The target is the 5-NmdU N-acetyltransferase of Pseudomonas phage PaMx11: MIVVRKALPEEHKEILQVAKQSKYTKDFSNQVMFSSEAAYNKGWIHVAEHEGEIRGFYCIREKVRAPETVLYFIGVAQEAKGLGLGKKLIEHIMATTRHRRLTLNVNKQNEEARAFYDRLGFTVAGESLGGEGLALFKEW

The starting antibody Fv, numbered sequentially along each chain: VH: QVQLVQSGAEVKKPGASVKVSCKASGYTFTSYAMNWVRQAPGQGLEWMGEIYPRDGEAYYDEKFQGRVTMTRDTSISTAYMELSRLRSDDTAVYYCARDDSPFDDELDYWGQGTTVTVSS VL: DIQMTQSPSFLSASVGDRVTITCRASQSIFFFLAWYQQKPEKAPKRLIYKANMLASGVPSRFSGSGSGTEFTLTISSLQPEDFATYYCQQDEGRTLTFGQGTKLEIK

Co-folded model of the target and the binder:
């Protein structure tokens, strides 16, 4: 049974263990949102539990100036791949965020993530990350 | 290549209005917010506001509320900033700058700037 | 609004020097900070985004660090073309705000 819920600040080390399993999420793990109580209090960090263990996470920002939610990071533990956690995390964002537009950047070289977002119906809006990334969005 | 090309320099009297244009090319205009930033002579950068070209929604810094209007024409990929009731301290270079959306409002491409001089 | 305070306001240095410019936010901005370089009569140019990511085409002697409320731009070995004014900018709050600028002059 997969449960997606708000993360607790004391869970930051478990979340970091999932984040470290991908080169595309490890930079987030330095001192970033996972160590900030403010991000947890805002509900921007959520986890996916499978069999009582944290096996996935997302980190978002609900923008103030624009009617869009930004997905900064999403990660699934290697031992939990193939269980649909990534899809459930995205669906949870879309069901619970206050906006109706979800945006993200993905590294052009991250073929696995690009295929994942394509299957979920994200649209390419242009380049980002100084030309190294693609800006993707989905509206509902 | 992304380019932002602004309209030419303007000289105005106090009390007048100015409308600066910013024509975008090399990217999907409606997918990125456009910002306006000004810089008075010898001074730092001051954000004025932003517009989302897809729906035309604009958000202004409080100090310009009531005097600034940001618009766009998606058919020609052009953003506009109009500042009314000009004062001598509105003398500045006015820049348009594109967001590095969707993550951050960090301004990755800038126009060349438009000098607006307000003199009595 | 989130205030951004840079220090120093002026910095005089020689070619080859290591220089450090700091930026402090009035409240946490997480990693939502950029650094810009502006030369006289030119538009600003982005150097660093997301606090520590080097923008494309920017020399590796530039680096950024920090998170939360304290951030640093470092130039490891100053070059003649680096004499400019540097600005930090936050995008966490309701408005974008810039630091007041640090003018870097040749000694």
């Amino acid at each position: 049974m997969i449960v997606v819920r708000k993360a607790l600040p004391e869970e930051h080390k478990e979340i970091l263990q999932v984040a470290k399993q991908s080169k595309y999420t490890k930079d987030f793990s330095n001192q970033v949102m996972f160590s900030s109580e403010a991000a947890y209090n805002k509900g921007w960090i959520h986890v996916a539990e499978h069999e009582g263990e944290i096996r996935g996470f997302y980190c978002i920002r609900e923008k103030v100036r624009a009617p869009e939610t930004v997905l900064y990071f999403i990660g699934v533990a290697q031992e939990a791949k193939g269980l649909g956690l990534g899809k459930k995390l995205i669906e949870h964002i879309m069901a619970t965020t206050r906006h109706r537009r979800l945006t993200l950047n993905v590294n052009k070289q991250n073929e696995e993530a690009r295929a994942f977002y394509d299957r979920l119906g994200f649209t390419v809006a242009g380049e980002s990350l100084g030309g190294e990334g693609l800006a993707l969005f989905k509206e509902w | 290549q992304v380019q932002l090309v602004q309209s030419g320099a303007e000289v105005k009297k106090p009390g007048a209005s100015v409308k600066v244009s910013c024509k975008a090319s090399g990217y999907t205009f409606t997918s990125y917010a456009m910002n306006w930033v000004r810089q008075a002579p010898g001074q730092g950068l001051e954000w004025m506001g932003e517009i989302y070209p897809r729906d035309g929604e604009a958000y202004y810094d409080e100090k310009f509320q009531g005097r600034v209007t940001m618009t766009r024409d998606t058919s020609i990929s052009t953003a506009y900033m109009e500042l009314s009731r000009l004062r001598s301290d509105d003398t500045a270079v006015y820049y348009c700058a594109r967001d590095d959306s969707p993550f951050d409002d960090e301004l990755d491409y800038w126009g060349q700037g438009t000098t607006v001089t307000v003199s009595s | 609004d989130i205030q951004m305070t840079q220090s120093p306001s002026f910095l005089s240095a020689s070619v080859g020097d290591r220089v450090t410019i700091t930026c402090r936010a009035s409240q946490s901005i997480f990693f939502f900070l950029a650094w810009y370089q502006q030369k006289p009569e030119k538009a600003p140019k982005r150097l660093i985004y997301k606090a520590n990511m080097l923008a494309s085409g920017v020399p590796s002697r530039f680096s950024g660090s920090g998170s939360g409320t304290e951030f640093t731009l470092t130039i490891s070995s100053l070059q003649p073309e680096d004499f400019a004014t540097y600005y930090c900018q936050q995008d966490e709050g309701r408005t974008l705000t810039f630091g007041q600028g640090t003018k870097l002059e040749i000694k």

All the structures and binding effects here are inferred by computation, not observed in an experiment.

The first mutant changes heavy-chain Phe103 to Leu, light-chain Phe31 to Tyr and light-chain Phe32 to Trp, and is a far poorer predicted binder than the starting design, which stays the baseline. Originally, Phe103 in CDR-H3 rests on target Val70, Leu71, Tyr72 and Asn105. In CDR-L1, Phe31 covers target Phe28, Val32, Met33 and Tyr72, while Phe32 meets target Arg61 and Tyr72. An added hydroxyl or larger ring may fit badly there, but the mutant cannot be placed reliably enough to tell.

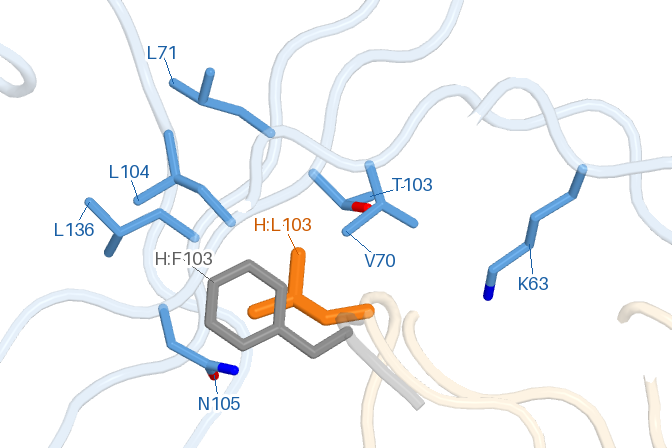
Heavy-chain Phe103 to Leu, with the old side chain gray, the new one orange, and target residues including Val70, Leu71 and Asn105 blue. Dashes in these pictures mark polar contacts in a single prediction; a bond that most other predictions lack is treated as absent in the text.

Heavy-chain Ser31 to Ile and Glu50 to Trp, with light-chain Glu92 to Trp and Arg94 to Trp, give a large predicted loss. In the baseline, Glu50 (CDR-H2) and Glu92 (CDR-L3) form salt bridges with target Arg65 and Arg61, while Ser31 and Arg94 touch target Ala125 and Val64. The new contacts are uncertain, but bulky, neutral tryptophans cannot replace those charge pairs.

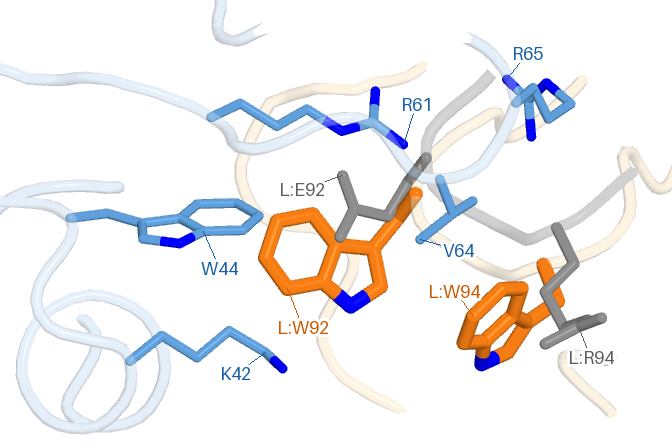
Light-chain Glu92 to Trp and Arg94 to Trp, near target Arg61, Val64 and Arg65.

Changing heavy-chain Tyr32 to Ala, light-chain Phe31 to Glu and light-chain Asp91 to Glu is predicted to weaken binding. Tyr32 in CDR-H1 normally hydrogen-bonds to the backbone of target Glu127, and Asp91 in CDR-L3 holds target Arg61 through a salt bridge and a backbone hydrogen bond. No dependable structure emerges, though putting a charge on the hydrophobic patch under Phe31 is one plausible cost.

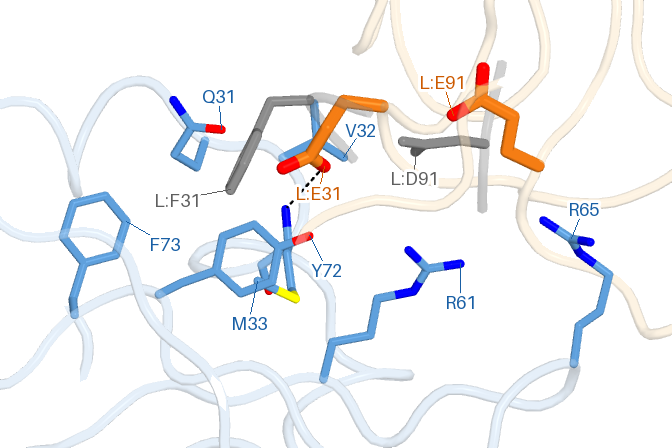
Light-chain Phe31 to Glu and Asp91 to Glu, with target Val32, Met33, Arg61 and Tyr72.

A mutant with heavy-chain Ser31 to Thr, light-chain Phe30 to Glu and light-chain Phe32 to Tyr is a much poorer predicted binder. Phe30 in CDR-L1 lies against target Met33, Ser36, Ala38, Ala39 and Trp44. That mostly nonpolar surface probably offers a carboxylate little in return for shedding water, although the mutant's binding mode is unresolved.

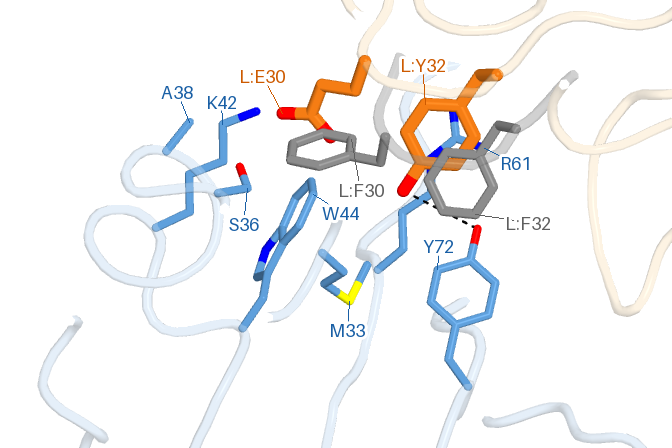
Light-chain Phe30 to Glu and Phe32 to Tyr, beside target Met33, Trp44, Arg61 and Tyr72.

Heavy-chain Tyr32 to Arg, Asp100 to Ala and Phe103 to Tyr, plus light-chain Thr95 to Ser, bring a predicted loss. In the baseline, Asp100 (CDR-H3) only grazes target Ser128 through Gly130, and Thr95 (CDR-L3) only grazes target Arg65. The two aromatic positions have more to lose, but without a trustworthy model the cause stays open.

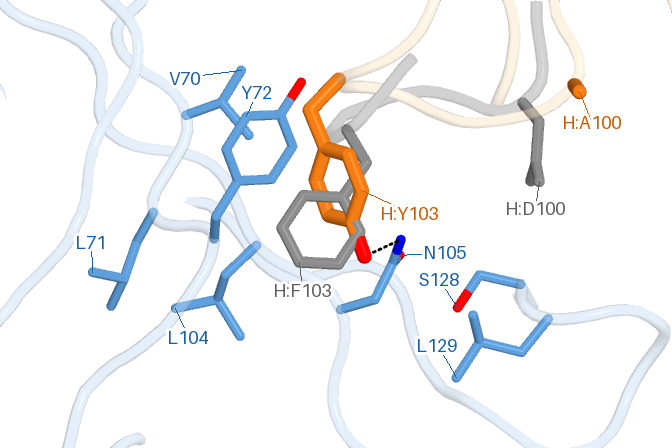
Heavy-chain Phe103 to Tyr and Asp100 to Ala, with target Val70, Asn105, Ser128 and Leu129.

On its own, heavy-chain Tyr32 to Val is predicted to weaken binding. The hydrogen bond to the backbone of target Glu127 disappears, valine finds no lasting contact, and neighboring heavy-chain Ser31 comes off target Ala125. A new contact between light-chain Arg94 and target Arg65 does not compensate. Tyrosine's reach and hydrogen bonding seem to secure this edge of the interface.

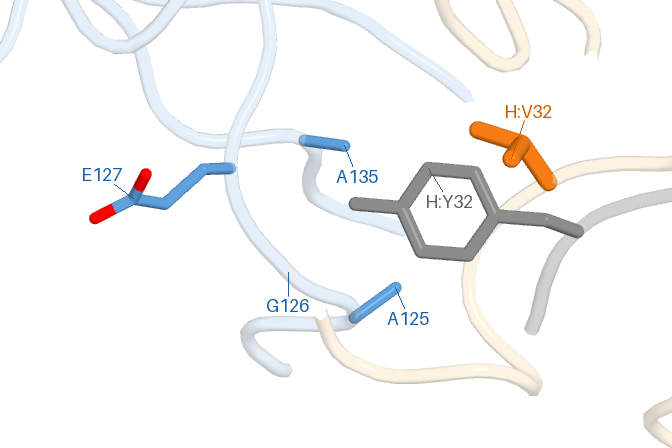
Heavy-chain Tyr32 to Val, alongside target Ala125, Gly126 and Glu127.

Combining heavy-chain Tyr32 to Arg with light-chain Phe32 to Tyr and Gly93 to Leu produces a large predicted loss. Gly93 in CDR-L3 makes a backbone hydrogen bond with target Arg65, which leucine might disturb by crowding or reshaping the loop. The mutant has no reliable placement to confirm this, and either aromatic replacement could also contribute.

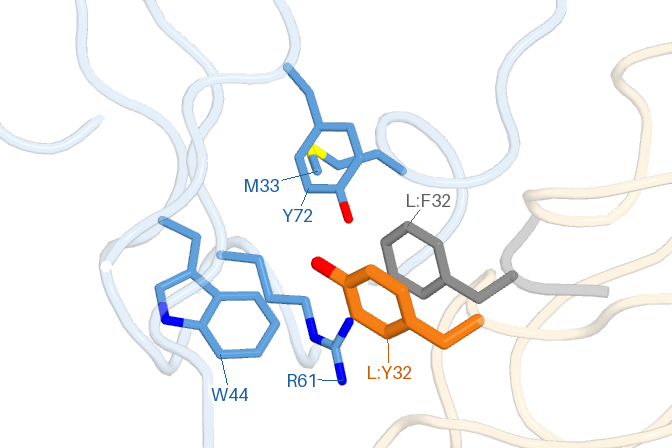
Light-chain Phe32 to Tyr, among target Met33, Trp44, Arg61 and Tyr72.

Heavy-chain Tyr52 to Asn and Phe103 to Tyr, with light-chain Phe30 to Val and Leu96 to Ile, leave predicted binding about level, so the baseline stands. Asn52 in CDR-H2 gives up target Ala66, Tyr103 retains only target Val70 and Asn105, and Val30 retains only target Ala38. Ile96 in CDR-L3 meets target Arg65 as leucine does. Light-chain Arg94 leaves target Val64, but heavy-chain Thr28 gains a hydrogen bond to the backbone of target Ala125, perhaps offsetting the thinner packing. Neither phenylalanine appears indispensable.

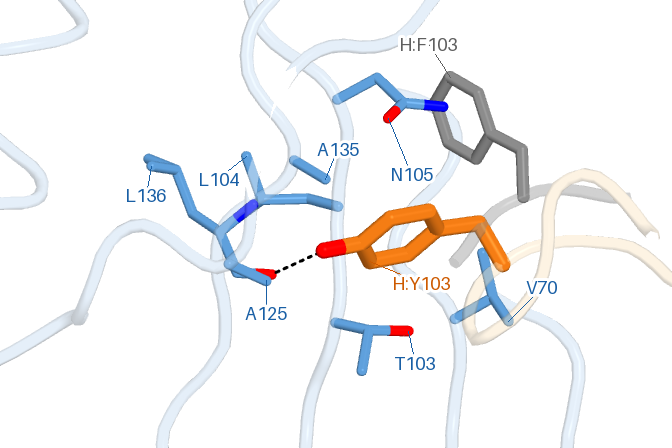
Heavy-chain Phe103 to Tyr, near target Val70, Thr103 and Asn105.

The mutant carrying heavy-chain Tyr59 to Asn, Asp100 to Lys and Asp104 to Gly, plus light-chain Asp91 to Thr, is a poorer predicted binder. It removes a CDR-H2 ring that leans on target Arg65 and the Asp91 charge that pairs with target Arg61, whereas the two CDR-H3 aspartates have little or no contact to lose. Its geometry is uncertain, but shedding so much negative charge plausibly suits this basic site poorly.

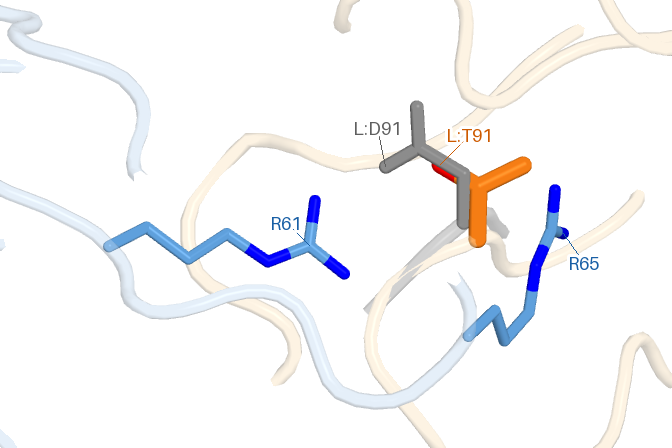
Light-chain Asp91 to Thr, with target Arg61 and Arg65.

On its own, heavy-chain Glu57 to Tyr gives a large predicted gain and becomes the baseline. The glutamate in CDR-H2 has no persistent partner, and the tyrosine merely brushes target Arg65. The clearer additions are elsewhere: light-chain Phe31 reaches target Ser29, and light-chain Ala51 and Asn52 in CDR-L2 settle against target Phe28. The whole Fv may sit better, but the local contact does not explain so large an effect.

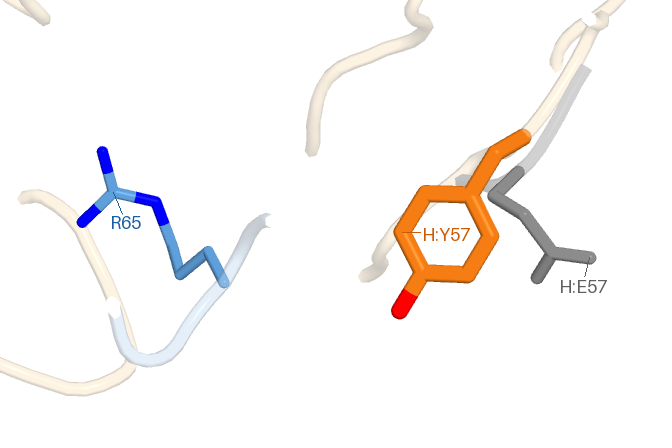
Heavy-chain Glu57 to Tyr, beside target Arg65.

On that background, heavy-chain Arg54 to Tyr and Asp105 to Asn, with light-chain Phe30 to Met and Tyr49 to Phe, are predicted to weaken binding greatly. Tyr54 in CDR-H2 removes a positive charge near target Arg101, but Asn105 in CDR-H3 loses a salt bridge to target Lys63. Met30 keeps target Ala38, Lys42 and Trp44 while losing Met33, Ser36 and Ala39, and framework position 49 loses a faint contact with target Leu129. The Fv also shifts, undoing some of the newly gained light-chain packing, so the cost may be shared.

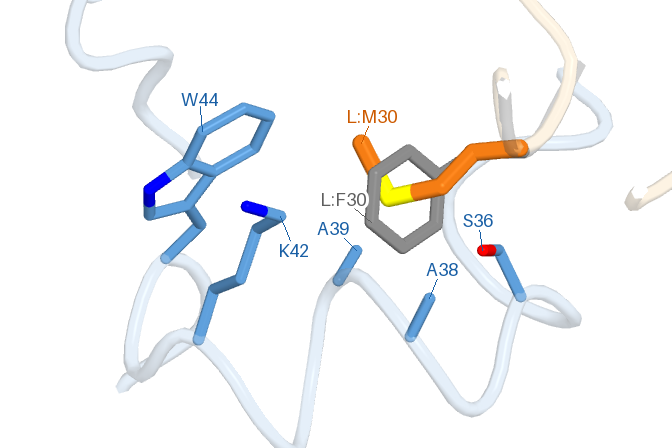
Light-chain Phe30 to Met near target Ala38, Lys42 and Trp44, with the old binder overlaid on the new pose.

Heavy-chain Glu50 to Ser, with light-chain Asn52 to Val and Glu92 to Ile, makes a poorer predicted binder. The salt bridges from these glutamates to target Arg65 and Arg61 both go. Ser50 scarcely reaches Arg65, while Ile92 lies against target Trp44 and Arg61. Val52 still touches target Phe28, though light-chain Ala51 no longer does. Nonpolar contact seems an inadequate substitute for the charge pairs.

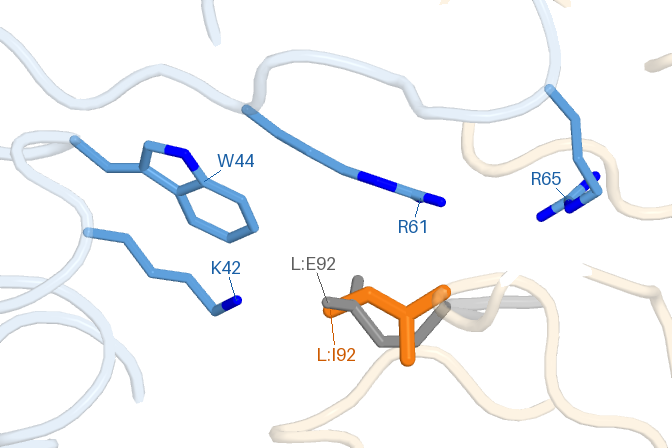
Light-chain Glu92 to Ile, with target Lys42, Trp44, Arg61 and Arg65.

Heavy-chain Ala58 to Thr and Phe103 to Thr, with light-chain Arg94 to Asp, are predicted to strengthen binding, and all three join the baseline. In the preceding baseline, Phe103 packs only against target Thr103. Its small, polar replacement also reaches target Val70, Leu104 and Asn105, hydrogen-bonding to the last. Asp94 keeps the contact with target Val64 and may suit the basic surroundings better than arginine. Thr58 in CDR-H2 has no stable contact, but its neighbors Tyr57 and Tyr59 pick up target Ala66 and Val64, while light-chain Phe32 leaves target Arg61. The credit cannot be divided among the changes.

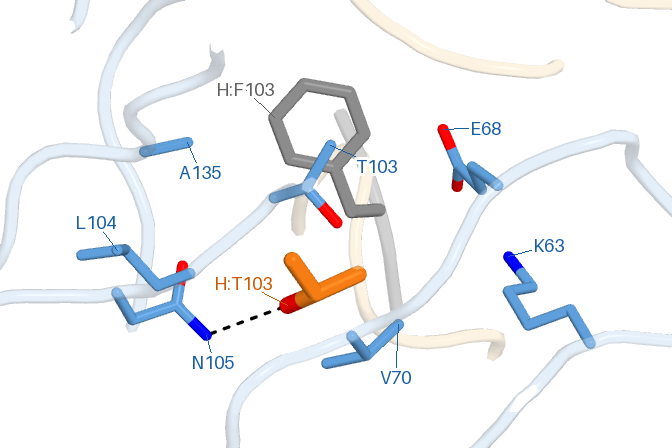
Heavy-chain Phe103 to Thr, among target Val70, Thr103, Leu104 and Asn105.

Heavy-chain Tyr52 to Asp, Asp55 to Val and Ser101 to Asp, with light-chain Phe30 to Ile, yield a better predicted binder and are all kept. Val55 in CDR-H2 rests on target Pro67, where aspartate has no steady partner. In CDR-H3, position 101 trades packing on target Ser128 for a hydrogen bond to target Asn105. Ile30 keeps target Met33, Ser36 and Trp44, adds Val32, and drops Ala38, Ala39 and Lys42. Light-chain Asp94 also gains a backbone hydrogen bond to target Arg65. Asp52, however, puts a like charge near target Glu68, which the tyrosine only skims, so it may be a passenger.

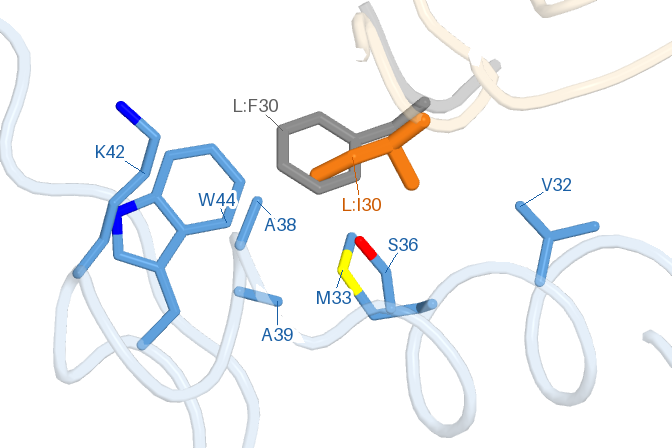
Light-chain Phe30 to Ile, beside target Val32, Met33, Ser36 and Trp44.

The best design overall carries heavy-chain Tyr52 to Asp, Asp55 to Val, Glu57 to Tyr, Ala58 to Thr, Ser101 to Asp and Phe103 to Thr, plus light-chain Phe30 to Ile and Arg94 to Asp. It is a far better predicted binder than the start, with a confidently modelled interface.

Its sequence: VH: QVQLVQSGAEVKKPGASVKVSCKASGYTFTSYAMNWVRQAPGQGLEWMGEIDPRVGYTYYDEKFQGRVTMTRDTSISTAYMELSRLRSDDTAVYYCARDDDPTDDELDYWGQGTTVTVSS VL: DIQMTQSPSFLSASVGDRVTITCRASQSIIFFLAWYQQKPEKAPKRLIYKANMLASGVPSRFSGSGSGTEFTLTISSLQPEDFATYYCQQDEGDTLTFGQGTKLEIK

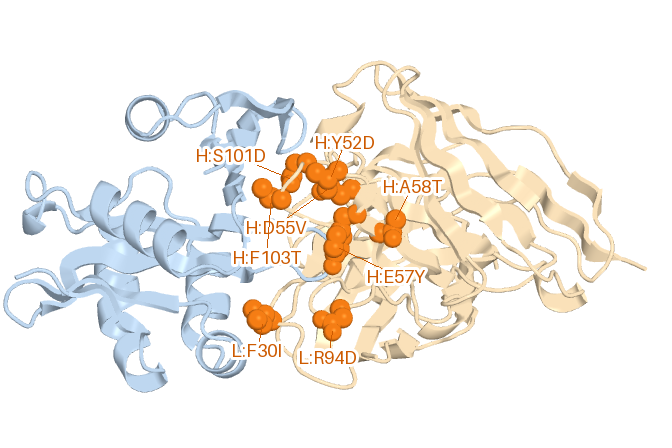
The whole final complex, with the target pale blue, the binder pale orange and side chains that differ from the start as orange spheres.

The predictions favor a binder that surrounds the target stretch from Arg61 to Pro67 with acids, rings and backbone hydrogen bonds. In the final model, heavy-chain Glu50 and Asp105 pair with target Arg65, while heavy-chain Trp47, Val55, Tyr57 and Tyr59 cover its loop. Tyr57 is the only change shown to give a predicted gain alone. Light-chain Asp91 through Asp94 supply backbone hydrogen bonds, and light-chain Glu92 now pairs with target Lys42.

The target patch around Val32, Met33, Trp44 and Tyr72 appears to want hydrophobic side chains, here light-chain Ile30, Phe31 and Phe32. Near target Val70 and Asn105, small polar residues such as heavy-chain Asp101 and Thr103 fit well, and heavy-chain Tyr32 is worth keeping for its bond to the backbone of target Glu127. The predictions argue against stripping acids that face the target's basic residues, putting charge at light-chain positions 30 and 31, or enlarging light-chain Phe32 or Gly93, though each of those warnings rests on mutants with several changes.